Questions and answers on a nanobody against a Streptomyces DUF6233 domain-containing protein

The target is a DUF6233 domain-containing protein from Streptomyces, possibly one domain of it.

Target sequence: MNDSSTSRLDMLHFARRIAVQQVEQIDRWIAAEERRETGQAREAASRPPDPDWLIEMGLGGRDPVYVHIGGCHMAGKRSRGVDRDQALRAVTEGIDACPHCRPDTELRVLD

Starting nanobody, numbered sequentially: QVQLVESGGRLVQTGGSLRLSCAASGDISSIKIMGWFRQAPGKEREFVAAIAWSIGFDYYADSVAGRFTISRDNAKNTVALQMNSLKPEDTAIYYCAASRSHTSDGGYDYWGQGTQVTVSS

In silico complex, binder last:
């Protein structure tokens, strides 16, 4: 049987120092990760927003052929961003709503 | 009945600019689109530019995009075509046209008499 009260106390102080060092290391990793996430969010926020609505033009740019929700995968390369009022007027004036993204449903729900 | 009257066609040099105007009168409340077409000698009439009147949306043929601008004066029921960086290929009779529909499957409903634009080399 050793005089374990002194030896135990030394071991507890040592264990506490290791735990504090581990906490400090983890805090450094958290801070570094927060800086990476803040930089990524700031860079993403500086790019232009995607348009909420699109009007797709036909071949040669002659006719509007579809209205889409912004980001629709079916929208052709001749699609131009428009605001909600323009999209609503386009659909109500007879420009076809894309059958895949159904902007006509989304526009009527918001009315 | 809608009547369309073009003005402003003339001779200009290559690289020059020209502004065409089209005045609409009559029953204009039914018009959805006003636009410009052109026809060179021996060629079919081709689309140039249009503005969807109530939507506030202008669009262009690929051959003129970036050089021509269509605009509307709501107070005067007029539409203008600003033509910049003109080329000999732009030589044509320019027609103002109006449609009651956003599609061109039946063509435009109303046509002006045309105004001659000539671009010299």
């Amino acid at each position: 049987m050793n005089d374990s009260s002194t030896s135990r106390l030394d071991m507890l102080h040592f264990a506490r120092r290791i735990a504090v060092q581990q906490v400090e290391q983890i805090d450094r990793w958290i801070a570094a990760e927060e800086r990476r996430e803040t930089g990524q969010a700031r860079e993403a926020a500086s790019r232009p927003p995607d348009p909420d609505w699109l009007i797709e033009m036909g071949l040669g740019g002659r006719d509007p052929v579809y209205v889409h929700i912004g980001g629709c995968h079916m929208a052709g390369k001749r699609s131009r961003g428009v605001d909600r009022d323009q999209a609503l007027r386009a659909v109500t004036e007879g420009i076809d709503a894309c059958p895949h993204c159904r902007p006509d449903t989304e526009l009527r729900v918001l009315d | 009945q809608v009547q369309l009257v073009e003005s402003g066609g003339r001779l200009v040099q290559t690289g020059g600019s020209l502004r065409l105007s089209c005045a609409a009168s009559g029953d204009i409340s039914s018009i959805k689109i006003m636009g410009w077409f052109r026809q060179a000698p021996g060629k079919e009439r081709e689309f140039v530019a249009a503005i969807a009147w109530s939507i506030g949306f202008d669009y262009y043929a690929d051959s003129v995009a970036g050089r021509f601008t269509i605009s509307r004066d709501n107070a005067k029921n007029t539409v203008a075509l600003q033509m910049n960086s003109l080329k000999p290929e732009d030589t044509a009779i320019y027609y103002c046209a109006a449609s009651r529909s956003h599609t061109s499957d039946g063509g435009y409903d109303y046509w002006g008499q045309g105004t001659q634009v000539t671009v010299s080399s």

Every structure here is modelled, and every verdict on binding comes from a computed score of the interface, not from an experiment.

In the starting design, the binder's F57 packs against the target's I55, M57, R80 and V82, and its Y59 lies against the target's M57, R62 and P64. Both are in CDR2. Should F57V with Y59Q be considered a gain-of-binding variant?

No, it is predicted to lose binding by a wide margin, so the starting design remains the running best. The model no longer places the binder with confidence, leaving no new contacts to read. Probably valine covers less of the nonpolar surface than phenylalanine, and glutamine lacks tyrosine's ring, but the two mutations can't be separated.

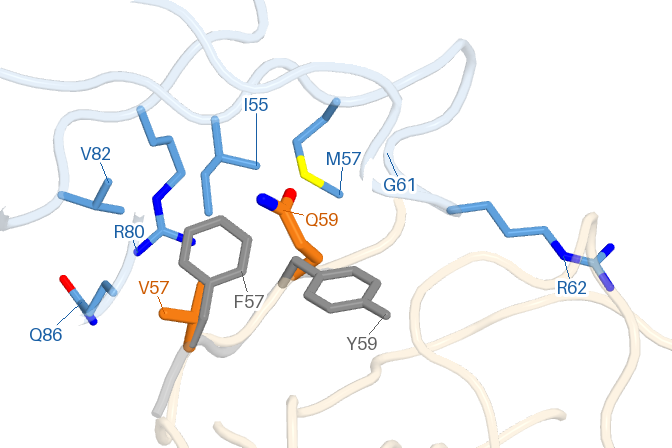
F57V and Y59Q laid onto the earlier pose, old side chains gray, new ones orange, and target residues including I55, M57, R62 and V82 blue. The close-ups each come from a single predicted structure, whose polar contacts are dashed; the text counts only contacts that most of the models share.

The next variant keeps a ring at both positions: F57W with Y59F. The old residues touch the same target patches as before. With respect to the target, would you kindly let me know whether this variant is predicted to be an improvement on the running best?

No, it is a large step backward in the prediction, and the running best stays. Again the binder has no reliable placement. Tryptophan may be too bulky for the space phenylalanine fills, while Y59F removes only a hydroxyl; the pair leaves the blame unsettled.

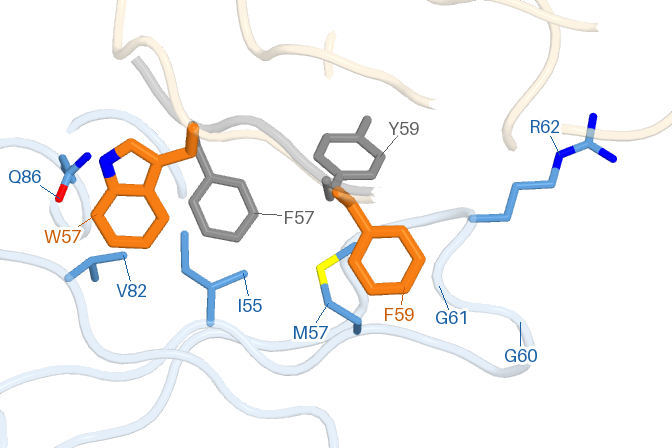
F57W and Y59F laid onto the earlier pose, with target residues including I55, M57, R62 and V82.

G56, in CDR2, offers a backbone hydrogen bond to the target's Q86. H102, in CDR3, hydrogen-bonds to the target's E93 and packs on E93 and I95. Would G56L with H102I disrupt binding to the target?

No, predicted binding looks undisturbed, though with no gain the running best is kept. L56 keeps the backbone bond to Q86, and I102 still packs on E93 and I95. Isoleucine can't hydrogen-bond through its side chain, but the binder's K32 now forms a salt bridge with E93, which may offset that loss and the loss of I55's backbone bond to R89.

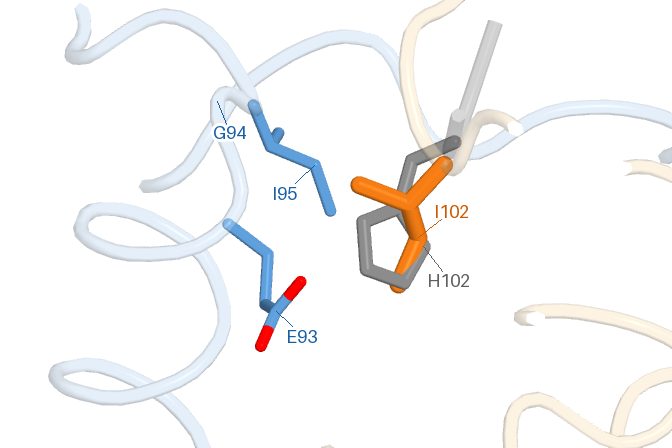
H102I beside the target's E93, G94 and I95.

Now G56 becomes alanine while Y59, still resting on the target's M57, R62 and P64, becomes glutamate. Does G56A with Y59E improve binding to the target?

No, it is predicted to make binding much worse, and the running best is unchanged. The modelled complex loses its dependable arrangement. A likely reason is that glutamate, charged and without a ring, can't replace tyrosine's packing on M57 and P64, though G56A came along with it.

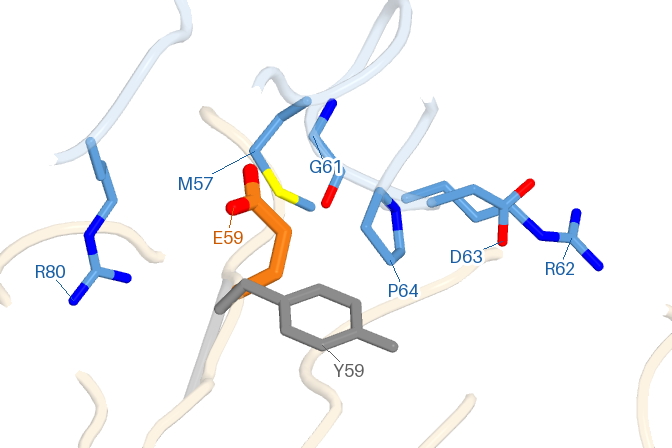
Y59E laid onto the earlier pose, near the target's M57, R62, P64 and R80.

F57 still packs on the target's I55, M57, R80 and V82, and S104, in CDR3, comes only slightly near the target's D63. Should F57D with S104G be considered a gain-of-binding variant?

No, a large loss of binding is predicted, and the running best holds. No trustworthy pose remains. Aspartate's charge is probably a poor match for the nonpolar I55, M57 and V82, even with R80 nearby, but S104G can't be ruled out as a contributor.

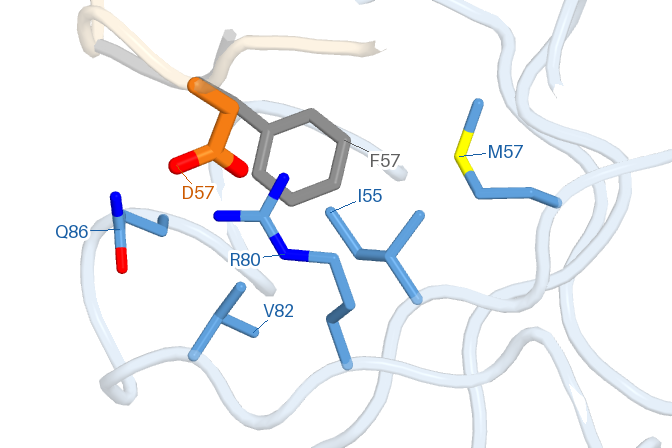
F57D laid onto the earlier pose, with the target's I55, M57, R80, V82 and Q86.

Here a single mutation is made, G56D, at the position whose backbone bonds to the target's Q86. With respect to the target, would you kindly let me know whether it is predicted to be an improvement on the running best?

Yes, an improvement, and G56D becomes the new running best. D56 keeps the backbone bond to Q86, but its side chain has no listed contact. K32 gains a salt bridge with the target's E93 while H102 loses its hydrogen bond there. Since K32 made the same bridge in the neutral G56L and H102I variant, the contacts don't fully explain the gain.

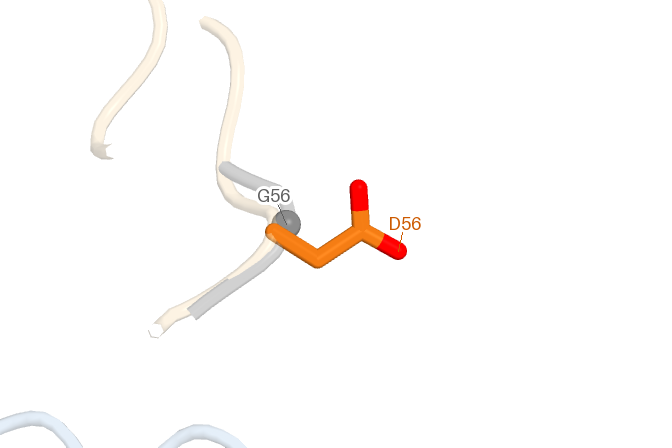
G56D, with no target residue close enough to be drawn.

Y59 still packs on the target's M57, R62 and P64, while Y108, in CDR3, has no steady contact with the target. Would Y59S with Y108Q disrupt binding to the target?

Yes, binding is predicted to be badly disrupted, and the running best stays. The binder's position can't be modelled with confidence. Serine is probably too small to cover what tyrosine covered, though Y108Q changed at the same time.

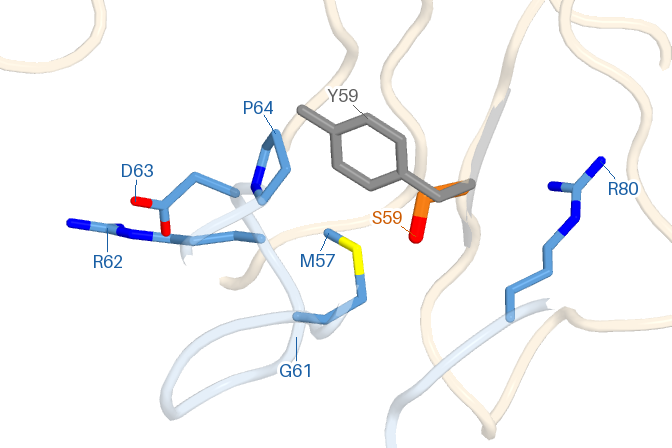
Y59S laid onto the earlier pose, near the target's M57, G61, R62 and P64.

I55, in CDR2, packs on the target's Q86, R89, A90 and E93. Does I55V, joined with Y59L, improve binding to the target?

No, predicted binding is much worse, and the running best is kept. Once more no firm pose emerges. Valine is slightly smaller than isoleucine and leucine has no ring, so both mutations may thin the packing; neither was tried alone.

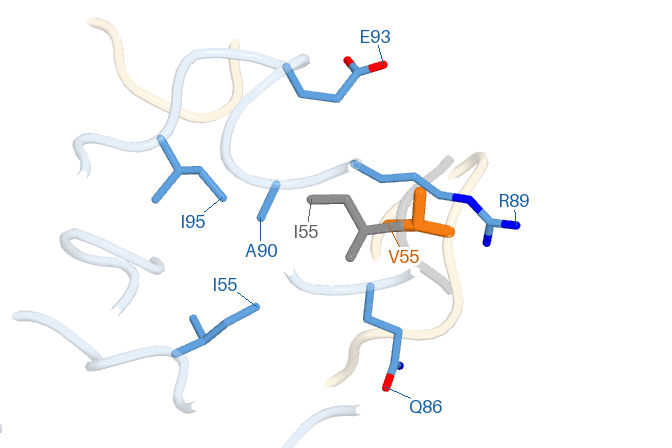
I55V laid onto the earlier pose, with the target's Q86, R89, A90 and E93.

In the running best, S104 hydrogen-bonds to the target's D63, and Y59 keeps its packing on M57, R62 and P64. Should Y59R with S104T be considered a gain-of-binding variant?

No, it is predicted to lose binding, plainly though less severely than the last variant, and the running best stands. The pose is again uncertain. Arginine puts a positive charge close to the target's R62, a likely source of repulsion; threonine at least keeps a hydroxyl.

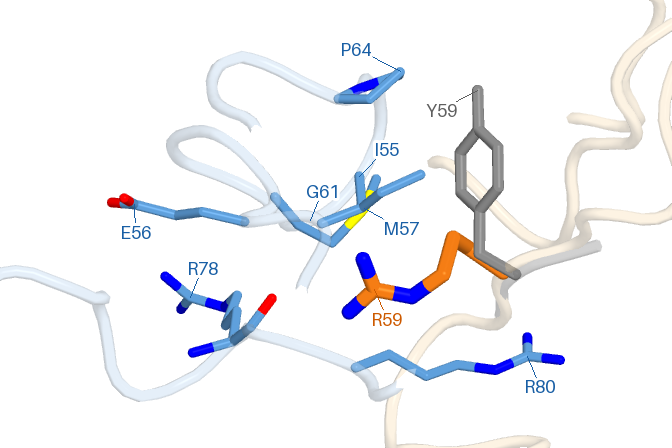
Y59R laid onto the earlier pose, near the target's M57, G61, P64, R78 and R80.

A52, in CDR2, has no steady contact with the target, and Y59 packs as before. The variant is A52L with Y59S. With respect to the target, would you kindly let me know whether it is predicted to be an improvement on the running best?

Yes, an improvement, and both mutations are carried forward. L52 packs on the target's P64, while S59 packs on M57 and hydrogen-bonds to the backbone of G61. H102 also packs on P64 and regains its bond to E93, as K32 loses its salt bridge there. Leucine's nonpolar contact may make up for the lost tyrosine ring, which would fit serine's failure here without it.

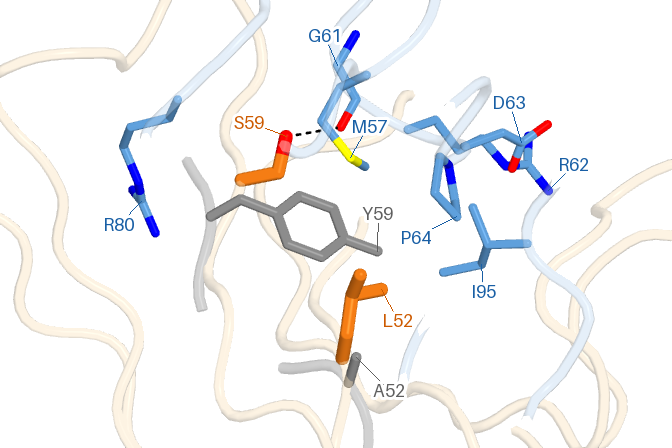
A52L and Y59S near the target's M57, G61, R62 and P64.

L52 now packs on the target's P64, and S104 hydrogen-bonds to D63. Would L52R with S104L disrupt binding to the target?

Yes, severe disruption is predicted, and the running best is unchanged. R52 forms a salt bridge with D63 and still packs on P64, but L104 only grazes R62 and D63. S59 loses its bond to G61, and H102 its packing on P64. Leucine can't replace serine's side-chain hydrogen bond, and the new salt bridge apparently doesn't compensate.

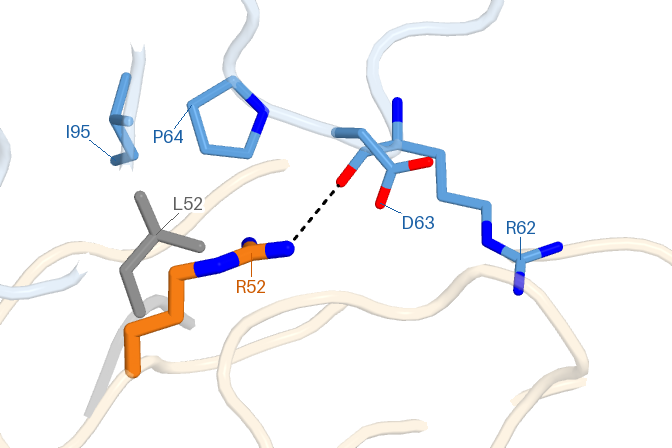
L52R beside the target's R62, D63, P64 and I95.

D56 holds the target's Q86 through its backbone, and T103, in CDR3, sits at the edge of D63's reach. Does D56E with T103N improve binding to the target?

Yes, it is predicted to, and the pair joins the running best. E56 keeps the backbone bond to Q86, and N103 remains only marginally near D63. Glutamate preserves the negative charge, but the listed contacts are the same, so they don't explain the gain.

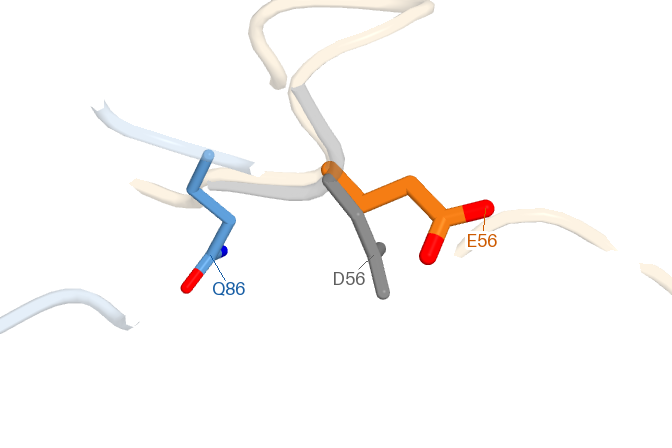
D56E near the target's Q86.

L52 packs on the target's P64, and S59 packs on M57 and bonds to the backbone of G61. Should L52R with S59R be considered a gain-of-binding variant?

No, a large loss is predicted, and the running best remains. The binder can't be placed securely. Two added positive charges near the target's R62 are probably unwelcome, though the share of each is unknown.

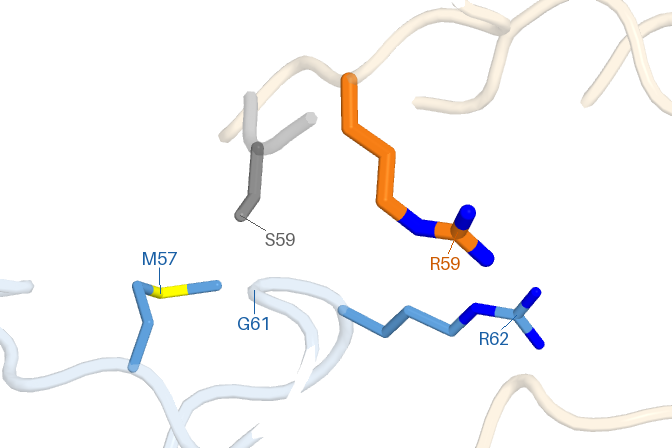
S59R near the target's M57, G61 and R62.

S104 hydrogen-bonds to the target's R62 and D63 and adds a backbone bond to D63, while Y108 has only a marginal contact with R62. With respect to the target, would you kindly let me know whether S104Y with Y108K is predicted to be an improvement on the running best?

No, it is a plain step backward in the prediction, and the running best stays. Y104 packs on R62 and makes a backbone bond to it, but no longer bonds to D63; K108 has no steady contact. The lost polar contacts with D63 probably matter, though lysine's positive charge near R62 may too.

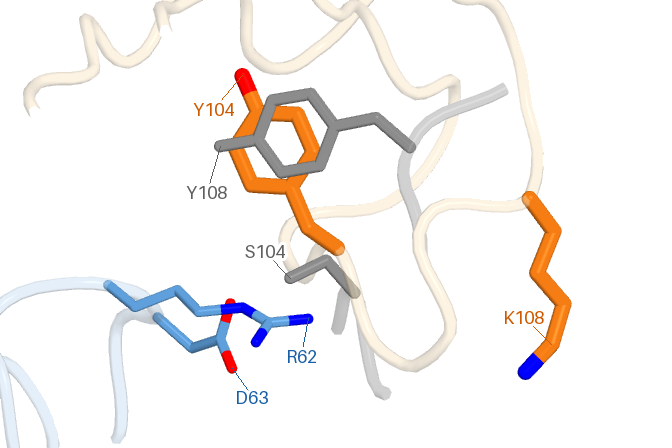
S104Y and Y108K beside the target's R62 and D63.

S59R returns, this time beside L52F, against the same contacts with the target's P64, M57 and G61. Would L52F with S59R disrupt binding to the target?

Yes, strong disruption is predicted, and the running best is kept. No settled pose is found. The larger, charged arginine probably can't stand in for serine's small polar contact, but phenylalanine at 52 was never tried apart from it.

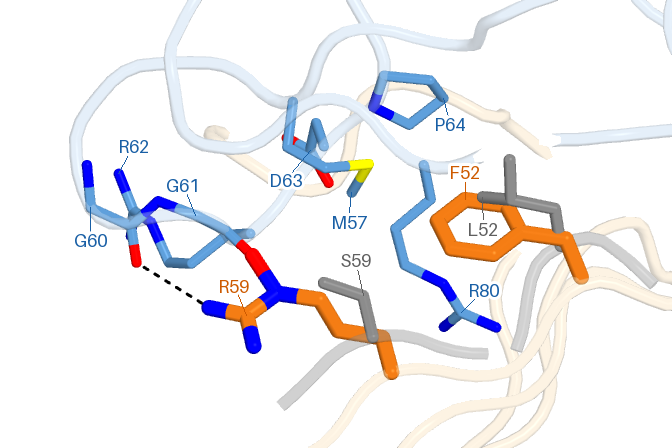
L52F and S59R near the target's M57, G61, R62, D63 and P64.

L52 packs on the target's P64, and D105, in CDR3, lies near D63, which carries the same negative charge. Does L52P with D105I improve binding to the target?

No, it is predicted to make binding much worse, and the running best holds. The modelled placement is lost, even though D105I removes a like charge. Proline's rigidity may disturb the loop, but the pair doesn't show which mutation is at fault.

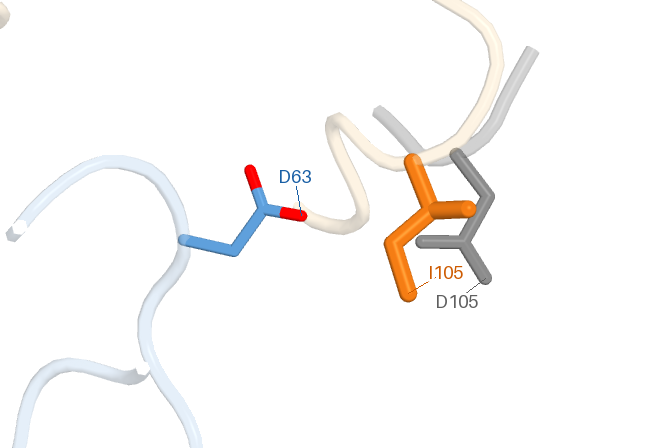
D105I laid onto the earlier pose, near the target's D63.

H102 packs on the target's P64, E93 and I95 and hydrogen-bonds to E93; Y108 comes only marginally close to R62. Should H102F with Y108Q be considered a gain-of-binding variant?

Yes, it is predicted to gain binding, and it becomes the running best. F102 keeps the packing and adds a backbone bond to R62, while Q108 hydrogen-bonds to R62. K32 regains its salt bridge with E93, and I33 packs on R62, though F37 and S104 each lose a contact there. An aromatic ring probably suits P64 and I95, and glutamine gives R62 a polar partner.

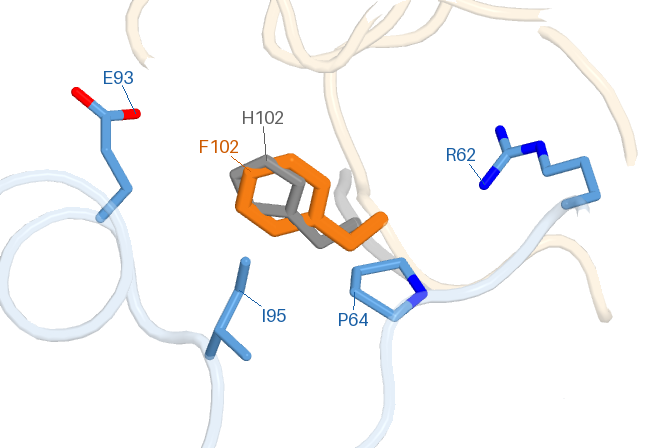
H102F near the target's R62, P64, E93 and I95.

Finally F57W is made alone, where F57 packs on the target's I55, M57, R80 and V82. With respect to the target, would you kindly let me know whether it is predicted to be an improvement on the running best?

No, it is a large step backward in the prediction, and the pose is no longer reliable. With no second mutation to share the blame, tryptophan itself is the problem here, probably because of its size.

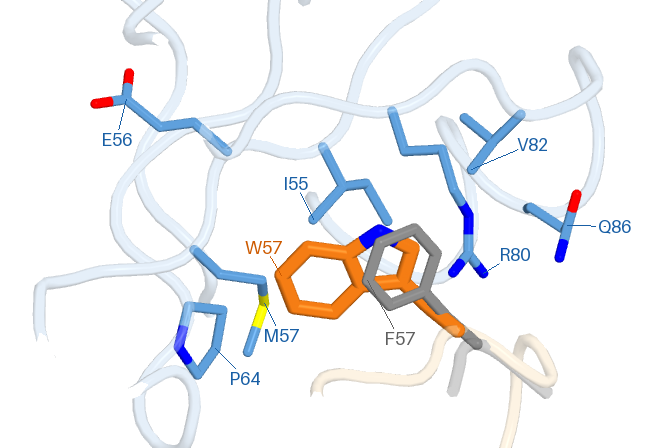
F57W laid onto the earlier pose, with the target's I55, M57, R80, V82 and Q86.

Which design is the best overall? It is the one carrying A52L, G56E, Y59S, H102F, T103N and Y108Q, predicted to be far better than the start, with a confident modelled interface.

Best design: QVQLVESGGRLVQTGGSLRLSCAASGDISSIKIMGWFRQAPGKEREFVAAILWSIEFDSYADSVAGRFTISRDNAKNTVALQMNSLKPEDTAIYYCAASRSFNSDGGQDYWGQGTQVTVSS

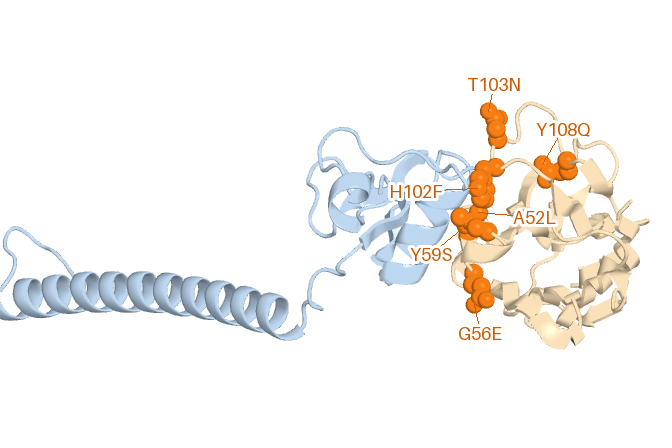
The whole final complex, target pale blue and binder pale orange, with the side chains that differ from the start as orange spheres.

So what does this target want from a binder? The predictions favor phenylalanine at 57, against the target's I55, M57, R80 and V82. Tryptophan fails there even alone, and valine and aspartate fail in pairs. They favor a nonpolar side chain at 55 over Q86, R89 and A90, though the only change tried there, to valine, came with another.

At 52, leucine on P64 is favored; arginine, phenylalanine and proline all fail, each with a partner. At 59, serine does well beside L52 but not in the earlier pairing without it, and arginine never succeeds. At 56, the backbone bond to Q86 recurs in every confident model, and an acidic side chain is favored, for reasons the contacts leave open.

In CDR3, phenylalanine at 102 suits P64 and I95, and glutamine at 108 can reach R62, though that gain is shared. Serine at 104 serves D63, and no replacement tried there moves ahead. K32 can pair with E93, while S54, D58 and D62 supply polar contacts to R89, E93, R80 and R78 and were never varied. What to avoid, on these predictions, is a resized or charged residue at 57, and added positive charge at 59, close to R62.